# Reading a minibinder interface on CyaY

The target is the bacterial iron donor protein CyaY: MPRGDFADDNAFRQQVATDLRSLLDQLDEVDADELDPMLTPGTLTIRFESGATYVLSQQTPTHELWLSAELQAWHFVHEDGAWVERDTGEPMTELLGTLISKRLGEPVHLQL

The starting binder is a helical miniprotein of 93 residues: SDEVEKLLEEFLEEMEEIYEAAKKDPSSEEIREKFIRKMDEVQDKYMEELRKIFKENGDDEEAKQEFSFVIIFLFSAEEDLYEEFEEIREESQ

In silico complex, binder last:
């Protein structure tokens, strides 16, 4: 059994689809000249004006979301109703929001 | 680059090896769990090797972008093999 809240892959995929859509909608409210989010099935891609790209994508075998940013990678598991980094417990929305805020030089707050 | 392409080819070879081994007894839950664990281990291995290469270009934003796309390739390959394995498992009992 994979770690986290989901009983099966379908439940995992449904939650991912819902949450990535929510993040897309929130990021679409940020200045379009600075940041361009794009959603494909299971993957949210965030392109910055500089050309840098963050990728948040599903990893179905382990029921995780995976973030690539700033030459680093994080894995998030869904526990107790929230995506958290699997080793530290840091909420995904806080980690991602901090990375984006730093790039833009202005606060970006994400919630799920 | 040639170095990145070589690592991706090696990654695919290792993934194929663990997939072929798992296919020998696809209905076994133990084998399924081992297959998933090995995919994660291989992915982590190549992700670290690729990160080392891209870190040599540290401040280059194009390198950061390329790294993200290479990582998508790794995850997409894993998702494809997982789906193929689950289909075989459903057929086998």
């Amino acid at each position: 059994m994979p770690r986290g809240d989901f009983a099966d892959d379908n439940a995992f995929r449904q939650q991912v689809a819902t949450d990535l859509r929510s993040l897309l909608d929130q990021l679409d409210e940020v200045d379009a000249d600075e940041l361009d989010p794009m959603l494909t099935p299971g993957t949210l891609t965030i392109r910055f004006e500089s050309g840098a790209t963050y990728v948040l994508s599903q990893q179905t075998p382990t029921h995780e979301l995976w973030l690539s940013a700033e030459l680093q990678a994080w894995h998030f598991v869904h526990e107790d109703g929230a995506w958290v980094e699997r080793d530290t417990g840091e909420p995904m929305t806080e980690l991602l929001g901090t990375l984006i805020s730093k790039r833009l030089g202005e606060p970006v707050h994400l919630q799920l | 680059s040639d170095e990145v392409e070589k690592l991706l080819e090696e990654f695919l070879e290792e993934m194929e090896e663990i997939y072929e081994a798992a296919k020998k007894d696809p209905s076994s839950e133990e084998i399924r769990e081992k297959f998933i664990r090995k995919m994660d281990e291989v992915q982590d291995k190549y992700m670290e090797e690729l990160r080392k290469i891209f870190k040599e270009n540290g401040d280059d934003e194009e390198a950061k972008q390329e790294f993200s796309f290479v990582i998508i390739f790794l995850f997409s390959a894993e998702e494809d093999l997982y789906e193929e394995f689950e289909e075989i498992r459903e057929e086998s009992q």

The binder's second and third helices lie across the target's β-sheet, which presents Val55 and Trp66. Around the sheet, the target offers Thr60 and Pro61, a loop bearing Leu71, and charged residues such as Asp9 and Arg103.

All structures and changes in binding here are computed predictions, not measurements. Each mutant is built on, and compared with, the best design so far, called the template.

## 1. What does Gln65→Glu + Glu79→Ser do?

The modelled interaction gets much weaker. Binder Glu79 packs against target Thr60 and hydrogen-bonds to its side chain and backbone, whereas the shorter serine only grazes target Gln59. Binder position 65 trades a hydrogen bond to the target's Gly51 backbone for a salt bridge with its Arg47, which apparently cannot compensate.

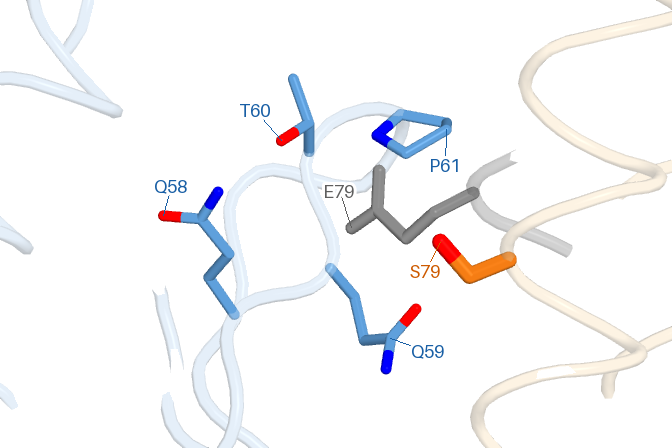
Glu79→Ser near target Gln59, Thr60 and Pro61, with the old side chain gray, the new one orange and target residues blue. Dashes in these pictures mark polar contacts in a single prediction; the description keeps to bonds found in a majority of the models.

## 2. Does Gly58→Ser + Ala63→Val matter?

Predicted binding is essentially unchanged, so the template stays. Both binder positions, one in a loop and one in helix 3, merely brush target Leu71 before and after.

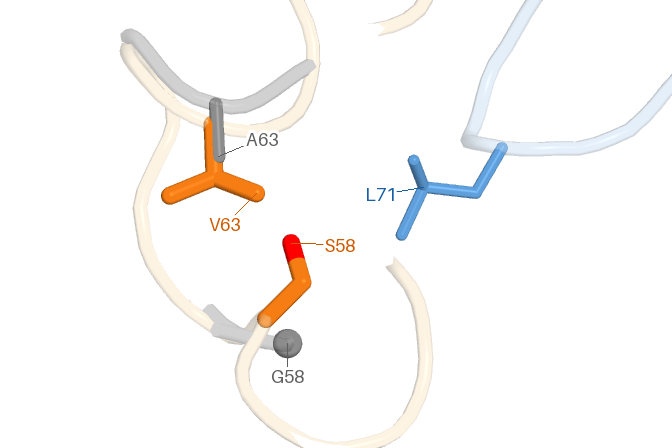
Gly58→Ser and Ala63→Val beside target Leu71.

## 3. How does Glu79→Asn + Glu83→Gly fare?

This mutant is far inferior by the score. Binder Asn79, shorter and uncharged, makes none of glutamate's hydrogen bonds to target Thr60. Glycine gives up the binder's faint contact with target Arg13 and may also loosen the helix.

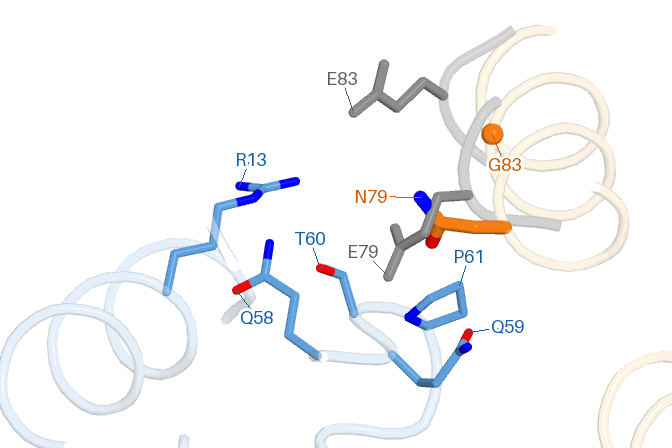
Glu79→Asn and Glu83→Gly with target Arg13, Gln59 and Thr60.

## 4. What about Ile36→Leu + Phe54→Leu + Ala63→Val?

The combination is expected to hurt. In binder helix 2, Leu36 loses most of isoleucine's packing on target Pro61, and Leu54 slips away from target Leu71. Ala63→Val was tolerated in mutant 2, making the leucines the likelier cause.

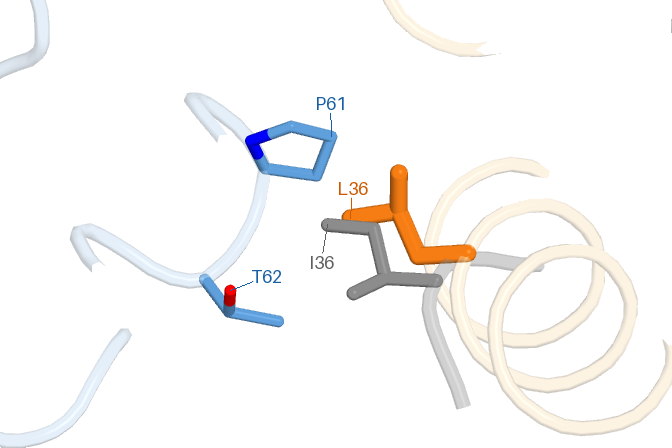
Ile36→Leu next to target Pro61 and Thr62.

## 5. What follows from Ser68→Met + Glu79→Ser?

Binding is predicted to be far weaker, and the complex cannot be placed reliably. In the template, binder Ser68 hydrogen-bonds to the target's Thr53 backbone and to the target's own Ser68. Methionine may be too bulky there, though losing binder Glu79 could account for much of the damage.

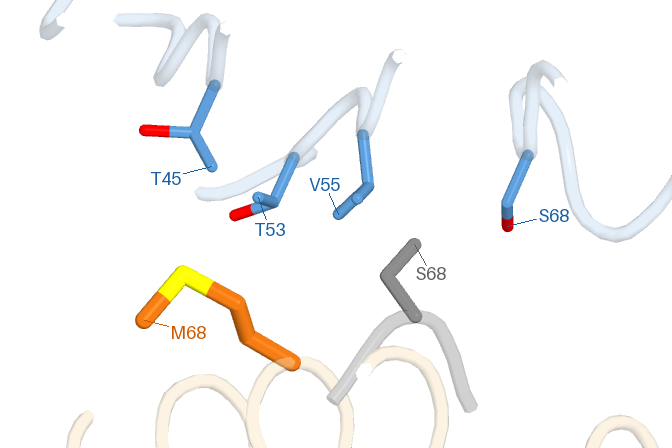
Ser68→Met near target Thr53, Val55 and Ser68.

## 6. How does Arg51→Leu + Glu79→Asp compare?

The modelled interaction weakens. Binder Leu51 rests on target Leu71 as arginine did. Binder Asp79 keeps the hydrogen bonds to target Thr60 but loses the packing. The drop is smaller than with serine or asparagine, suggesting that the carboxylate matters and that glutamate's extra reach may help.

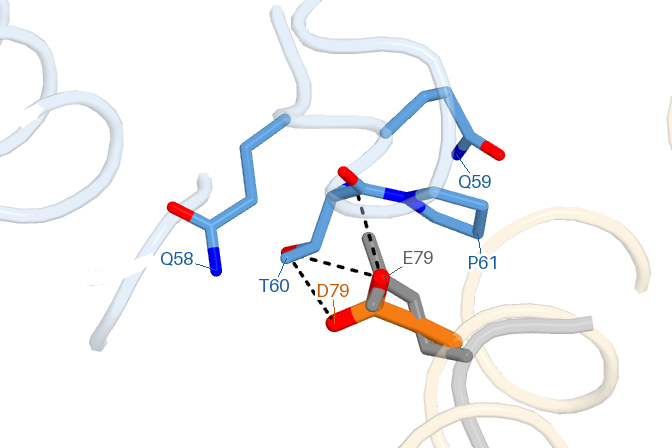
Glu79→Asp beside target Gln59, Thr60 and Pro61.

## 7. What happens with Glu61→Tyr + Ile71→Leu + Tyr82→Asn?

The score puts this mutant far below the template, with no trustworthy pose. The substitutions remove binder Glu61, which forms a salt bridge with target Arg103, and binder Tyr82, which hydrogen-bonds to target Asp9 and lies against Thr60 and Pro61. Either loss could matter; binder Ile71 had little contact to lose.

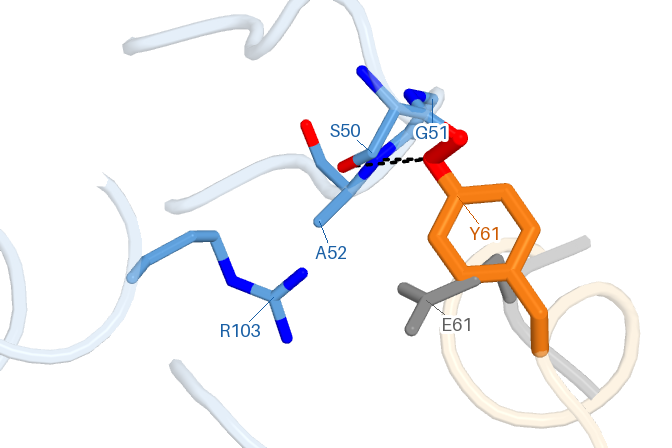
Glu61→Tyr near target Ser50, Ala52 and Arg103.

## 8. Where does Phe67→Tyr + Glu79→Thr lead?

It is expected to hurt badly. Binder Tyr67 preserves the packing on target Leu71. Binder Thr79, however, exchanges the whole network at target Thr60 for a hydrogen bond to target Gln59, which is probably the main cost.

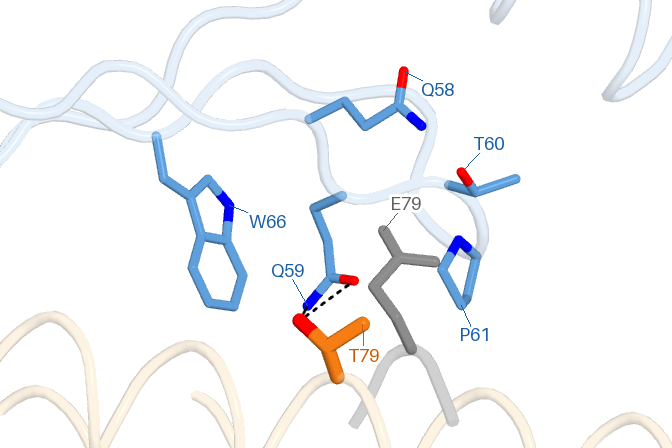
Glu79→Thr among target Gln59, Thr60 and Trp66.

## 9. What is the effect of Phe75→Trp + Glu83→Asp?

The mutant is predicted to bind much more tightly and becomes the template. Where binder Phe75 packed only on target Trp66, the larger indole also covers target Val55, Ser57, Leu67 and Ser68. Binder Asp83 turns a glancing contact with target Arg13 into a salt bridge. Both plausibly contribute.

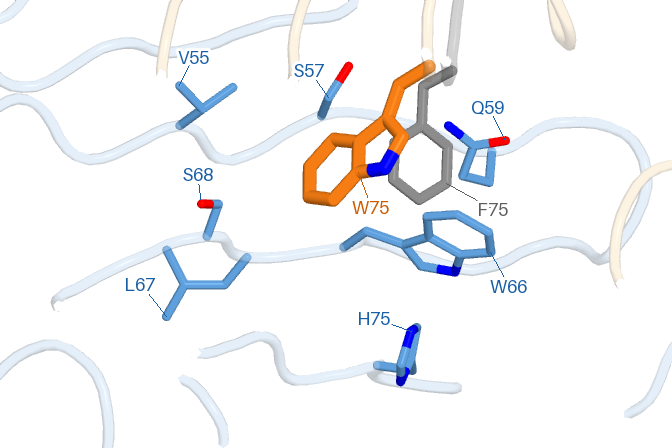
Phe75→Trp over target Val55, Ser57, Trp66, Leu67 and Ser68.

## 10. How does Phe54→Lys + Ser68→Asp perform?

The modelled interaction becomes far weaker. Binder Lys54 gains packing on target Leu71, and binder Asp68 sits on target Thr53 as serine did. Yet binder Glu61 loses hold of target Ser50 and Arg103. A charge pressed against the sheet may shift the helix.

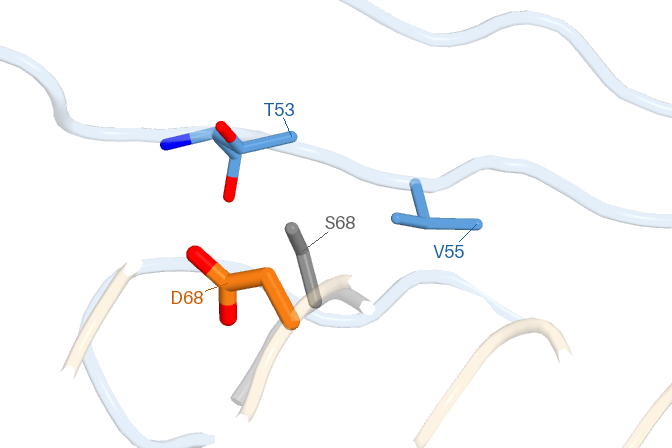
Ser68→Asp against target Thr53 and Val55.

## 11. What comes of Ile72→Leu + Tyr82→Leu?

Predicted binding falls sharply. Binder Leu72 still packs on target Val55. Binder Leu82 keeps target Pro61 but lets go of Asp9 and Thr60. Lacking tyrosine's ring and hydroxyl, it is the likelier culprit.

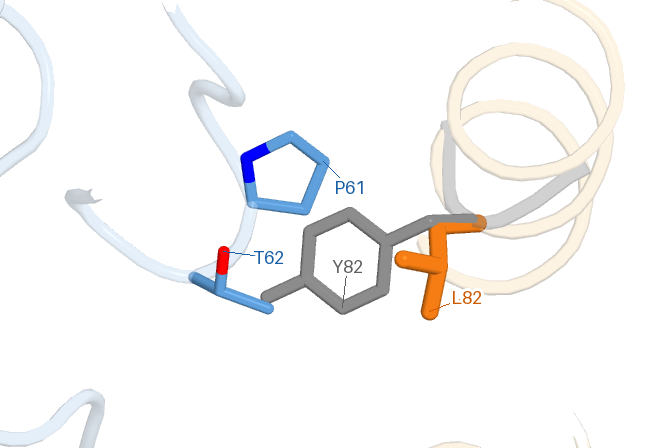
Tyr82→Leu near target Pro61 and Thr62, with the old binder laid onto the new pose.

## 12. What does Gln65→Gly + Trp75→Phe + Ala77→Val change?

The result is far inferior by the score. Binder Phe75 touches target Ser57, Gln59 and Trp66 but leaves Val55, Leu67 and Ser68. Binder Gly65 gives up glutamine's packing on target Gly51, while position 77 has no stable contact either way.

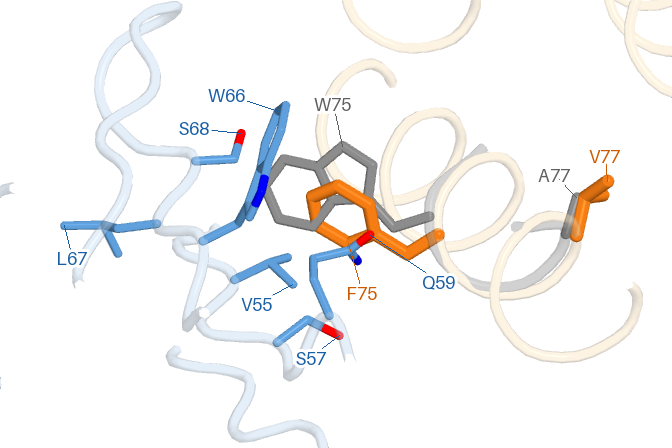
Trp75→Phe and Ala77→Val, with target Val55, Trp66, Leu67 and Ser68.

## 13. How about Arg32→Ala + Lys64→Tyr + Glu79→Tyr?

These substitutions are expected to hurt greatly, and no dependable pose emerges. Binder Arg32 was marginal, but Lys64 formed a salt bridge with target Glu70, and Glu79 gripped target Gln58 and Thr60. Bulky, neutral tyrosines seem unlikely to replace either charge.

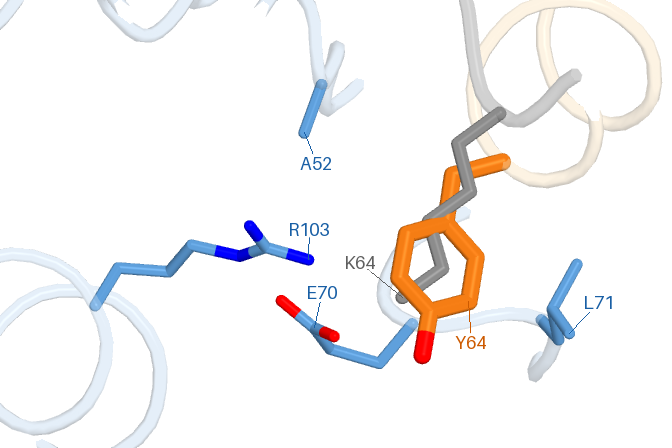
Lys64→Tyr near target Glu70, Leu71 and Arg103.

## 14. Does Glu61→Asp + Ile71→Leu make a difference?

The modelled interaction holds about level, and the template is retained. Binder Asp61 keeps the hydrogen bond to target Ser50 and the salt bridge to target Arg103, so either acid appears to serve. Binder Leu71 only skims target Ser68, where isoleucine packed.

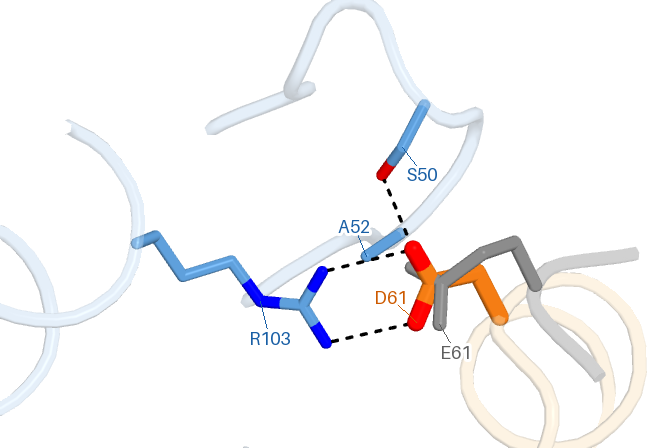
Glu61→Asp with target Ser50, Ala52 and Arg103.

## 15. What results from Met47→Glu + Gln65→Ala + Trp75→Phe?

This mutant is predicted to bind much more weakly. Binder Glu47 picks up target Trp66, but binder Phe75 again covers less sheet, and Ala65 scarcely reaches target Gly51. As in mutant 12, Trp75 and Gln65 go together, so their effects cannot be separated.

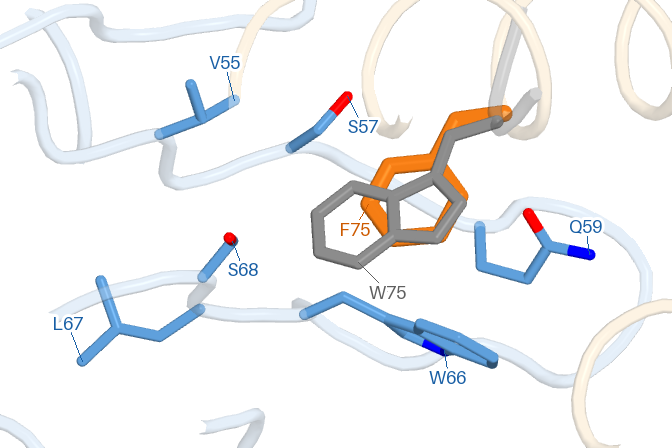
Trp75→Phe above target Val55, Ser57 and Trp66.

## 16. What does Ile36→His + Glu61→Trp bring?

The modelled interaction gets far weaker, and the pose is uncertain. Histidine replaces the binder's nonpolar contact with target Pro61, and tryptophan cannot form a salt bridge with target Arg103. Both mutants with an aromatic at binder position 61 fare poorly, though both carry other substitutions.

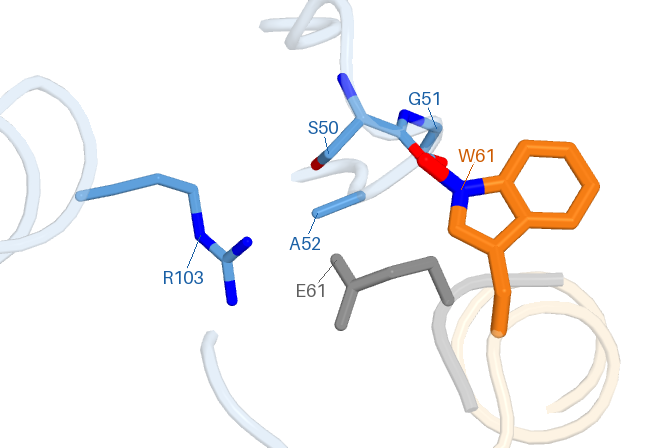
Glu61→Trp near target Ser50, Ala52 and Arg103.

## 17. How does Ile18→Ala + Ile71→Leu + Ile72→Leu do?

It is superior by the score and takes over as the template. Binder Leu72 adds target Thr43 to its packing on Val55, while binder Met39 and Met47 regain target Pro61 and Trp66. Binder Leu71 sits loosely, and Ala18 in helix 1 makes no lasting contact. Leu72 also appeared in mutant 11, so the gain may depend on context.

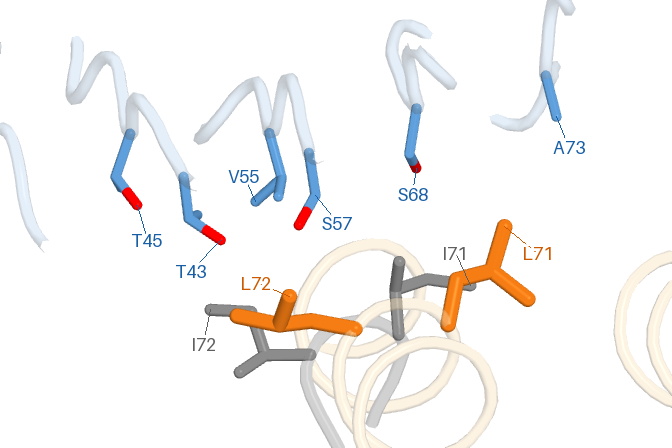
Ile72→Leu and Ile71→Leu with target Thr43, Val55, Ser68 and Ala73.

## 18. What does Glu61→Asp + Lys64→Arg do?

Predicted binding stays about the same, and neither substitution is kept. Both preserve charge: binder Asp61 still pairs with target Arg103, and binder Arg64 with target Glu70. Like lysine, Arg64 packs on target Leu71 and lies near the like-charged Arg103.

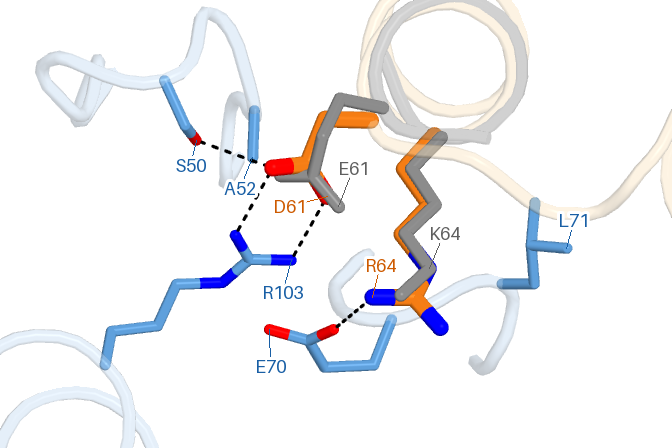
Lys64→Arg and Glu61→Asp near target Ser50, Glu70, Leu71 and Arg103.

## 19. What is the effect of Met47→Glu + Glu78→Ser?

The pair is expected to help and is carried forward. Binder position 47 moves from packing on target Trp66 to hydrogen-bonding with target His75, a contact Glu47 lacked in mutant 15. Binder Ser78 only grazes the target, but neighboring Glu79 trades its hydrogen bond to target Gln58 for one to the Gln59 backbone. Either substitution could drive the gain.

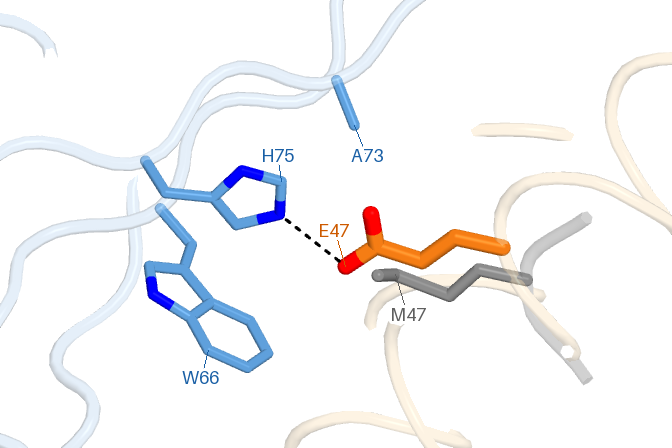
Met47→Glu near target Trp66, Ala73 and His75.

## What CyaY wants from a binder

The best design overall is mutant 19: SDEVEKLLEEFLEEMEEAYEAAKKDPSSEEIREKFIRKMDEVQDKYEEELRKIFKENGDDEEAKQEFSFVLLFLWSASEDLYDEFEEIREESQ

It carries Ile18→Ala + Met47→Glu + Ile71→Leu + Ile72→Leu + Phe75→Trp + Glu78→Ser + Glu83→Asp. It is predicted to bind far more tightly than the starting binder, with a confidently modelled interface.

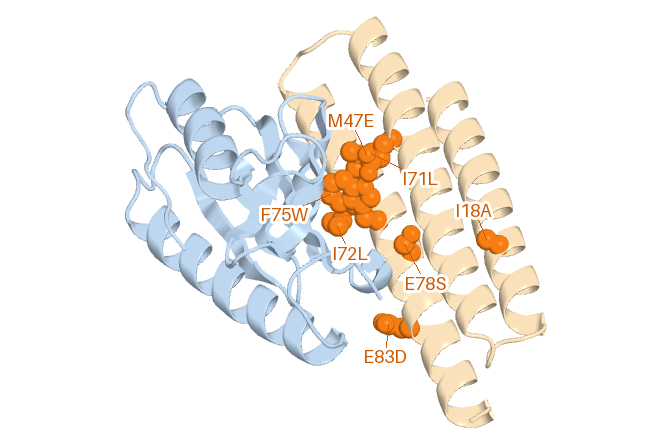
The final complex, with the target pale blue, the binder pale orange and side chains that differ from the start as orange spheres.

The predictions favor an interface carried mainly by binder helix 3. At its center, they favor tryptophan at 75 over target Trp66, an aliphatic residue at 72 on target Val55, and a small, neutral serine at 68. Toward one end, binder Glu79 holds target Thr60, Tyr82 spans target Asp9 and Pro61, and Asp83 pairs with target Arg13. Toward the other, the predictions favor an acid at binder 61 for target Arg103, a base at 64 for target Glu70, and glutamine at 65 near target Gly51. Helix 2 supports them with Ile36 on target Pro61 and Glu47 at target His75.

Because substitutions came in groups, single assignments remain inferences. Still, the predictions argue against replacing binder Glu79, shrinking Trp75 or Tyr82, adding bulk or charge at 68, and putting aromatics in place of the charges at 61 and 64.